An isoleucine on a helix of FliW, the flagellar assembly factor from Eubacteriales, stands out in the site studied here: side chains from both helices of a 94-residue minibinder gather around it. Every structure and every statement about binding below comes from computational prediction, not from measurement.

Target sequence: MKIPTAHFGEVEIDDTKILIFEKGLPGLEEDKRYALLSNEDSRPVSWLQSLDNRAISLPVMDPFLVCPDYSFDISQNDVDVLAIEDIKDVYVLCILVIPQNVNAMTINLSAPVIINVRNSKGCQIILDDRKYRVRVPVAELIAKSGKGGMELC

Starting binder: PLRVGLSSEERKLKAMKGIFVFLKRQVIRARKRAEENGDDEDEEELEQLEKLMSSFSEGFRERFERFMGDDDSFEAYLEDELDFDFDFEDFRYN

Computed backbone of the complex, before any changes:
Amino acid sequence: MKIPTAHFGEVEIDDTKILIFEKGLPGLEEDKRYALLSNEDSRPVSWLQSLDNRAISLPVMDPFLVCPDYSFDISQNDVDVLAIEDIKDVYVLCILVIPQNVNAMTINLSAPVIINVRNSKGCQIILDDRKYRVRVPVAELIAKSGKGGMELC
Amino acid sequence: PLRVGLSSEERKLKAMKGIFVFLKRQVIRARKRAEENGDDEDEEELEQLEKLMSSFSEGFRERFERFMGDDDSFEAYLEDELDFDFDFEDFRYN
Repeated sequence: MKIPTAHFGEVEIDDTKILIFEKGLPGLEEDKRYALLSNEDSRPVSWLQSLDNRAISLPVMDPFLVCPDYSFDISQNDVDVLAIEDIKDVYVLCILVIPQNVNAMTINLSAPVIINVRNSKGCQIILDDRKYRVRVPVAELIAKSGKGGMELC
Repeated sequence: PLRVGLSSEERKLKAMKGIFVFLKRQVIRARKRAEENGDDEDEEELEQLEKLMSSFSEGFRERFERFMGDDDSFEAYLEDELDFDFDFEDFRYN
């Protein structure tokens, strides 16, 4: 399908790859259908583009790229809601804040977005173990990821 | 409950290789901006990125050597990645 977007013009979306967030995202409960958009110039940043509101586009990144030791548990309730049958079908994205100076961008490691790639269902979960922060400078994670250790994240 | 994380050191090293490629691209872009414009903000950005790249590369090499055991192969591990294309499937979990 072809969808207008405020920031990327008209984009063509494979209907089988439309992501369904049945409860939306916290603060965006009305936006339930998303597409994950990528382009060469913004890699490794991708965009969760709402298909219900063309003005909503959330910058996201695979957190394991900047925090290889990132890990967390998905509750059994969320496993059941997403109908996860195999961990290999789980894809994780974290939401970014990208200021004008991109060297200062941050990643929210405490609220990962979880997608079951087998059925295209997603949700955002809130981690409650105090291990991860909401606004972590990506440059800090990159600088620390080469050194290893539990404090990196 | 279901545990999510990268299951092997090999996959963690592949993620770090992705960051190396990203940083190299950013340094190249920042160097071009500093050469064309030469203002203090562009030069400071370049210095910050070069410091970040240097710090990351040192730690990445050390982690690579602990897993692979020979630093002579680190340069070869990096050499094929100028056109590295990030693929979601390379970072699938467990």

That isoleucine is the target's I142, met by the binder's I19 and L23 from the first helix and L52 and F56 from the second. Elsewhere, a short binder strand pairs with the target's F72 and I74 through backbone hydrogen bonds, and the binder's tail reaches the target's R43 and Y91. Every mutation is in the binder, and each mutant is compared with the reference, the best design so far.

## Mutant 1: R63→E

What happens when R63→E reverses a charge on the second helix?

Prediction: Binding is essentially unchanged. The arginine forms a salt bridge with the target's D69, whereas the glutamate only grazes the target's G148. The pose shifts, and the binder's K12 also loses its bridge to D69. New contacts, including the binder's V4 with the target's F64, may compensate.

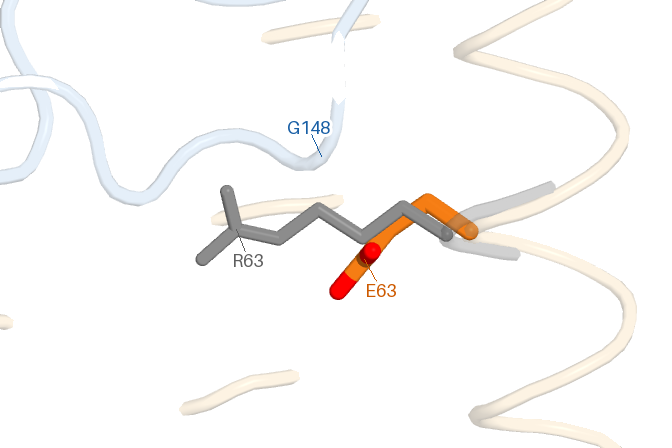
R63→E near the target's G148, with the old binder overlaid on the new pose, the old side chain gray, the new one orange and target residues blue. These views use one predicted model apiece and draw its polar contacts as dashes; the description keeps to bonds found in a majority of the models.

## Mutant 2: L52→Q

Can the second helix take the polar substitution L52→Q?

Prediction: The mutation impairs binding. Leucine nestles against the target's A139, I142 and A143, and with glutamine the binder cannot be placed reliably. These nonpolar side chains offer an amide no hydrogen-bond partner, which probably makes it costly to bury.

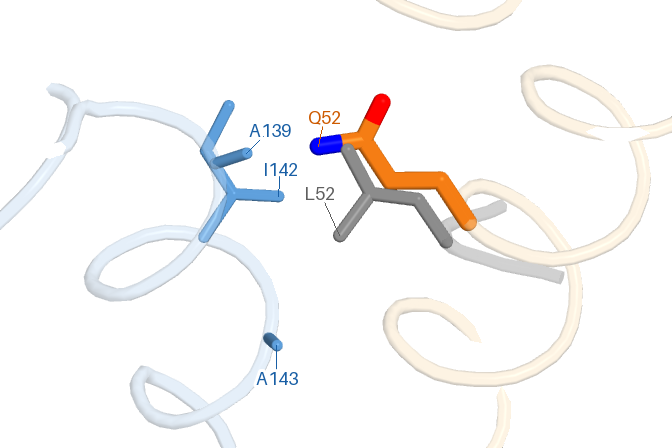
L52→Q beside the target's A139, I142 and A143.

## Mutant 3: R63→K

What about R63→K, which keeps the positive charge?

Prediction: It makes little difference. Lysine loses the bridge to the target's D69 and finds no lasting partner, although the binder gains contacts elsewhere, such as L49 with the target's V102. With glutamate also tolerated, this salt bridge seems dispensable.

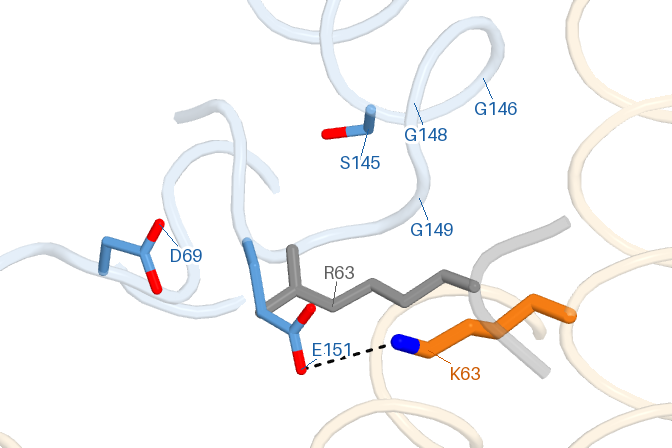
R63→K with the target's D69, S145, G146, G148, G149 and E151.

## Mutant 4: R25→Y

How does R25→Y, on the first helix, affect binding?

Prediction: Binding stays about level. The arginine lies near the target's R43, a potentially repulsive pairing. Tyrosine removes that charge but merely brushes the target's D41. The binder also adopts a different pose, so the effect of the charge alone is hard to read.

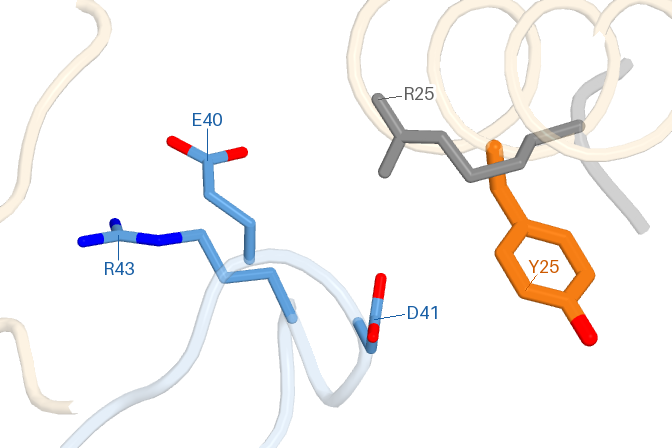
R25→Y near the target's E40, D41 and R43.

## Mutant 5: G59→A

What does the extra methyl group of G59→A do on the second helix?

Prediction: It impairs binding. The glycine makes glancing contact with the target's G146, and the alanine mutant has no dependable pose. Alanine usually suits a helix better, so the likely problem is a lack of room where the backbones approach.

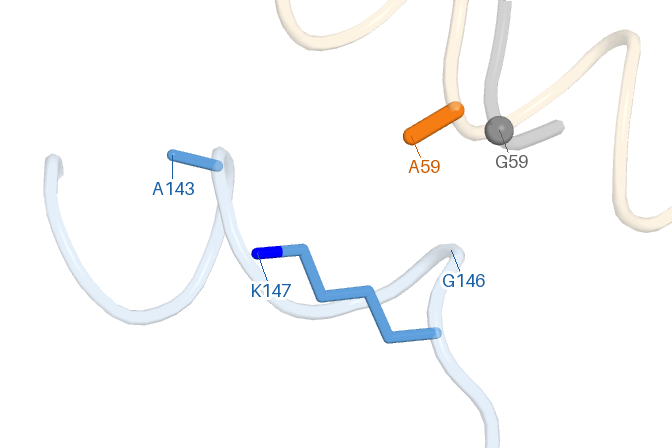
G59→A with the target's A143, G146 and K147.

## Mutant 6: M16→W

How does the first helix respond to M16→W?

Prediction: Binding suffers. Methionine lightly touches the target's P68, S145 and G146, while tryptophan leaves the binder's placement uncertain. A flexible chain can presumably fit where a broad, rigid ring cannot.

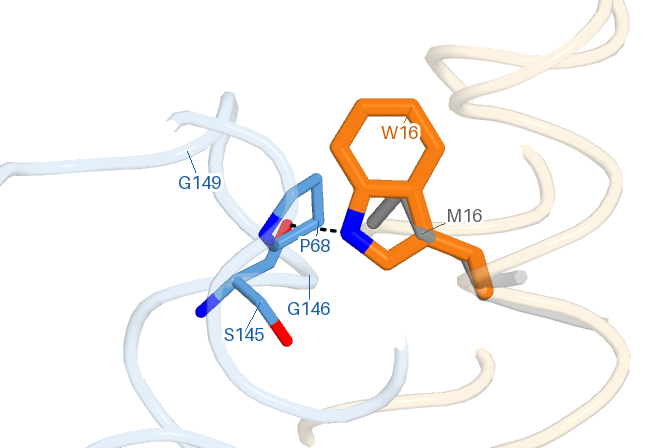
M16→W among the target's P68, S145, G146 and G149.

## Mutant 7: F86→Y

Does adding a hydroxyl to the tail with F86→Y matter?

Prediction: It improves binding, and this mutant becomes the reference. Phenylalanine has no consistent target contact, whereas tyrosine rests against the target's L65. That added packing may outweigh the contacts lost between the binder's R3 and the target's S71, and between the binder's I19 and the target's V66.

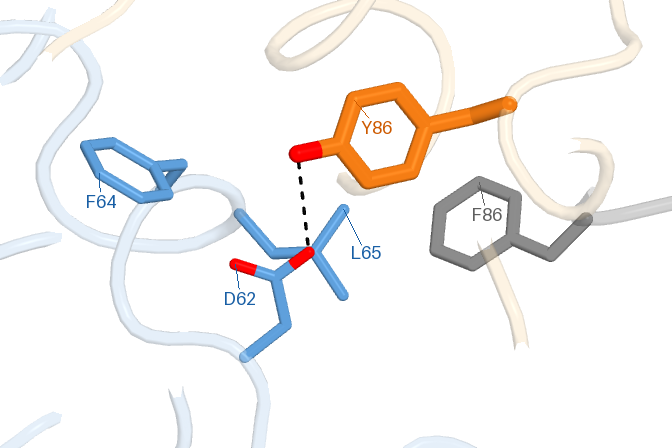
F86→Y near the target's D62, F64 and L65, with the old binder overlaid on the new pose.

## Mutant 8: F91→Y

What does the same exchange do farther along the tail, as F91→Y?

Prediction: Binding hardly changes, so the reference keeps F91. The phenylalanine leans on the target's own Y91. The new tyrosine instead meets the target's L19 and V117 and hydrogen-bonds to its S120, while the binder's R25 loses a salt bridge with the target's E40. The gains and losses may simply cancel.

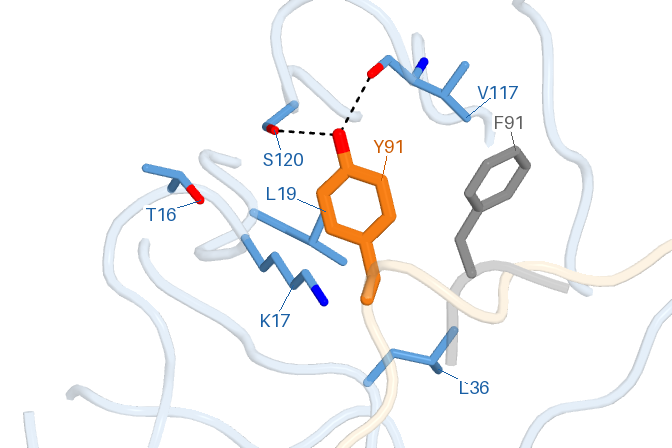
F91→Y with the target's T16, K17, L19, L36, V117 and S120, the old binder overlaid on the new pose.

## Mutant 9: L2→M

How does L2→M fare in the binder's strand?

Prediction: The effect on binding is negligible. Methionine preserves leucine's backbone hydrogen bond to the target's I74 and its packing against V79 and I87, and also reaches I84. Either nonpolar side chain appears to serve this patch.

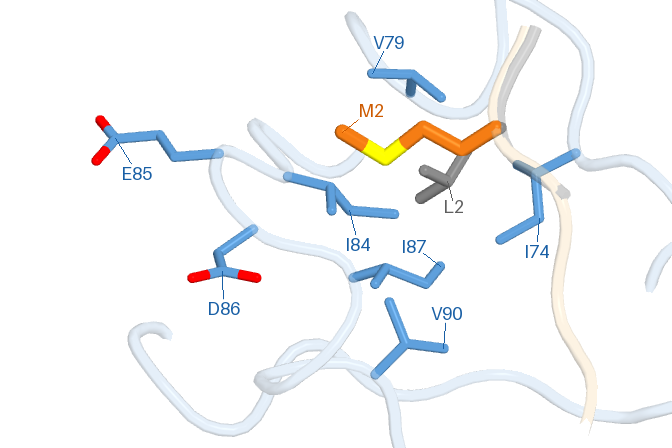
L2→M among the target's I74, V79, I84, E85, D86, I87 and V90.

## Mutant 10: G59→A

What does G59→A do now that the reference carries Y86?

Prediction: Binding is severely impaired. Glycine again just skims the target's G146, and alanine again yields no trustworthy pose. The altered tail apparently does nothing to relieve the suspected crowding.

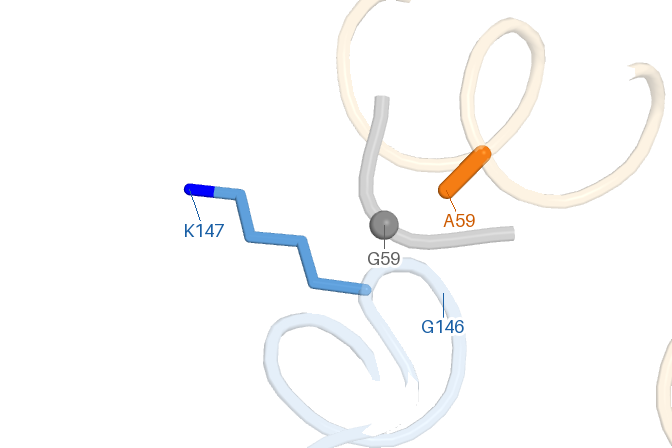
G59→A beside the target's G146 and K147.

## Mutant 11: F22→W

What follows from enlarging a ring on the first helix with F22→W?

Prediction: Binding improves, and W22 joins Y86 in the reference. Phenylalanine lies against the target's R43 and P44. Tryptophan keeps the P44 contact and hydrogen-bonds to the backbone of R43, using a ring NH that phenylalanine lacks. This may explain the gain, which comes despite the binder's R25 losing its bridge to the target's E40.

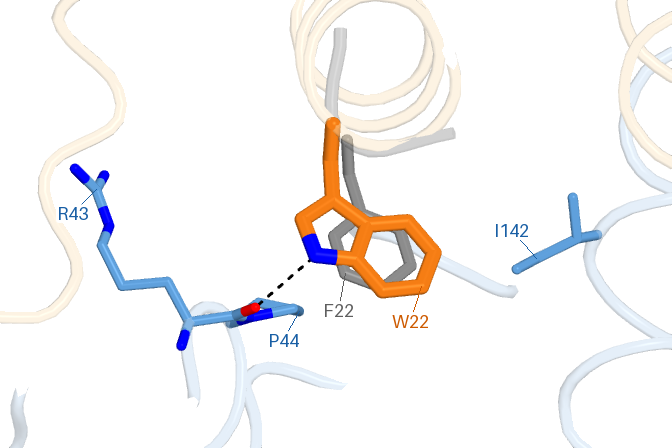
F22→W with the target's R43, P44 and I142.

## Mutant 12: E45→Q

Does removing a charge from the second helix with E45→Q change anything?

Prediction: Binding is much the same. Glutamate brushes the target's N103, and glutamine brushes both N101 and N103. Such light contact with neutral partners gives little reason to prefer either.

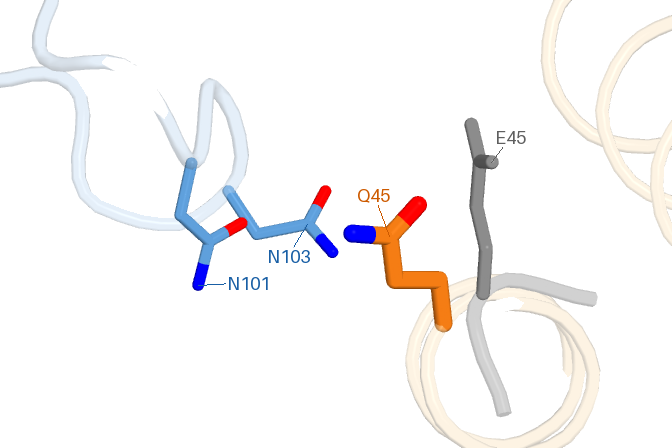
E45→Q near the target's N101 and N103.

## Mutant 13: G59→L

How does a larger nonpolar side chain fare in G59→L?

Prediction: It greatly impairs binding. Leucine presses against the target's G146, which glycine only grazes. Some contacts appear elsewhere, while the binder's M16 loses the target's P68. Together with the alanine results, this suggests that a side chain here disturbs a close fit, even when it adds contact.

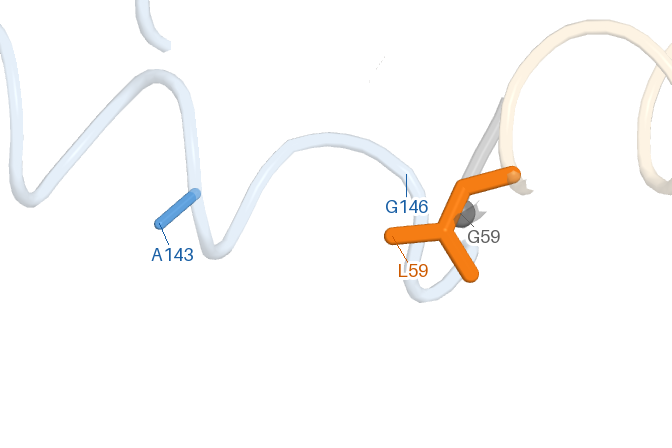
G59→L beside the target's A143 and G146.

## Mutant 14: P1→S

What happens at the binder's N-terminus with P1→S?

Prediction: There is no appreciable change. Proline sits loosely by the target's I74, S75 and Q76, while serine forms a backbone hydrogen bond to Q76. A bond at a mobile chain end may be worth little.

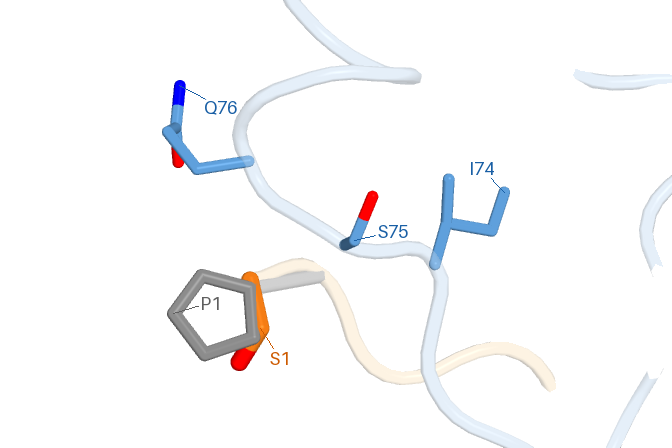
P1→S with the target's I74, S75 and Q76.

## Mutant 15: P1→N

And what if the mutation is P1→N?

Prediction: Binding again holds steady. Asparagine skims the same target residues as proline, plus D73. The first position seems permissive, and the reference keeps proline.

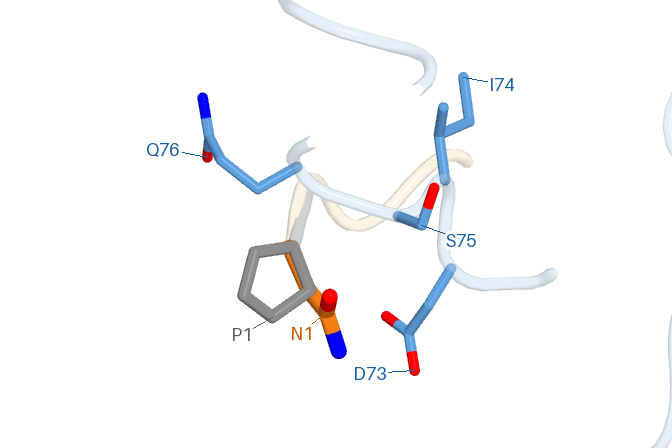
P1→N with the target's D73, I74, S75 and Q76.

## Mutant 16: A15→S

What does the hydroxyl of A15→S bring to the first helix?

Prediction: Binding is impaired. Alanine's methyl group sits against the target's L65, and serine trades that contact for a hydrogen bond to the backbone of the target's F64. The bond probably fails to repay the lost nonpolar packing and the cost of stripping water from a hydroxyl.

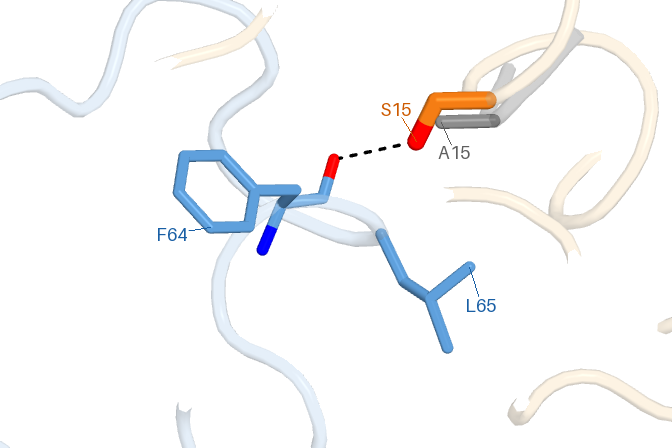
A15→S beside the target's F64 and L65.

## Mutant 17: G18→I

What happens when G18→I puts a branched side chain on the first helix?

Prediction: The mutation improves binding and is carried into the reference. Glycine makes no sustained target contact, but isoleucine reaches the target's P44 and L65, apparently filling a nonpolar gap. The binder's W22 also gains the target's V102 and M105, although its K12 and M16 lose some packing. Replacing glycine may steady the helix too.

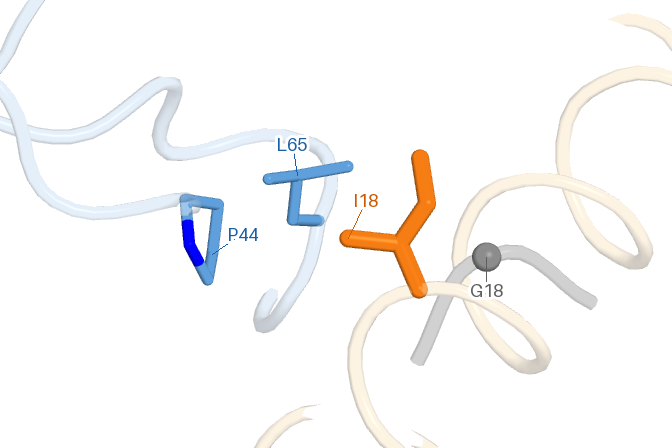
G18→I with the target's P44 and L65.

## Mutant 18: F56→Y

How does F56→Y play out on the second helix?

Prediction: Binding is neither better nor worse, and F56 stays. Both rings lie against the target's I142, and tyrosine also reaches G146. The shared ring seems to do the work.

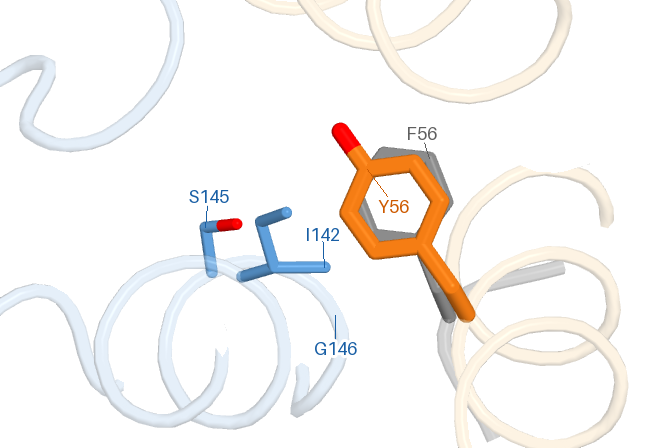
F56→Y with the target's I142, S145 and G146.

## The resulting design

The best design overall carries G18→I/F22→W/F86→Y. It is predicted to bind far better than the starting binder, and its interface is modelled with confidence.

Final binder: PLRVGLSSEERKLKAMKIIFVWLKRQVIRARKRAEENGDDEDEEELEQLEKLMSSFSEGFRERFERFMGDDDSFEAYLEDELDFDYDFEDFRYN

Some contacts have moved along the way. The binder's Y86 now rests against the target's R43 instead of L65. Its W22 touches the target's P44, V102, M105 and I142, while the hydrogen bond to the R43 backbone now comes from the binder's R25. The contacts seen when a mutation first appears are therefore only a tentative explanation of its value.

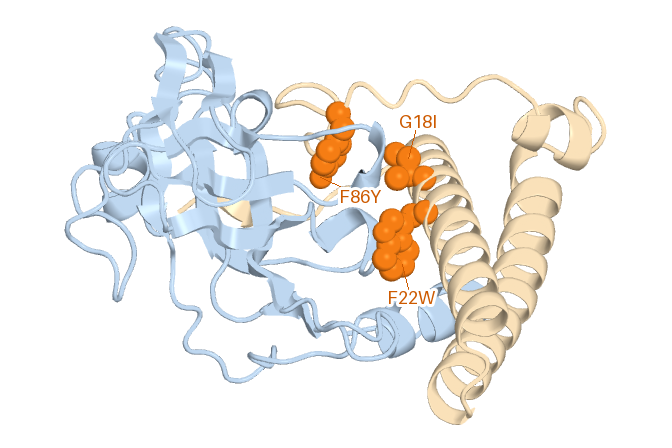
The whole final complex, with the target pale blue, the binder pale orange and the side chains that differ from the start as orange spheres.

## What FliW wants from a binder

The predictions favor nonpolar coverage of two target patches. Around I142, keep the binder's I19, L23 and L52, with phenylalanine or tyrosine at 56. Around P44 and L65, they favor alanine at binder position 15, isoleucine at 18 and tryptophan at 22.

The binder's strand stays paired with the target's F72 and I74, with valine at position 4 and leucine or methionine at 2. In the tail, tyrosine is preferred to phenylalanine at 86, and F88 lies against the target's L36, Y91 and I115. Binder positions 1, 25, 45, 63 and 91 tolerate the substitutions tried, with no predicted gain.

The predictions argue against polar replacements at binder positions 15 and 52, a bulky ring at 16, and replacing G59, which faces the target's G146. They favor added bulk where a nonpolar gap seems to await it, and glycine where the backbones already meet.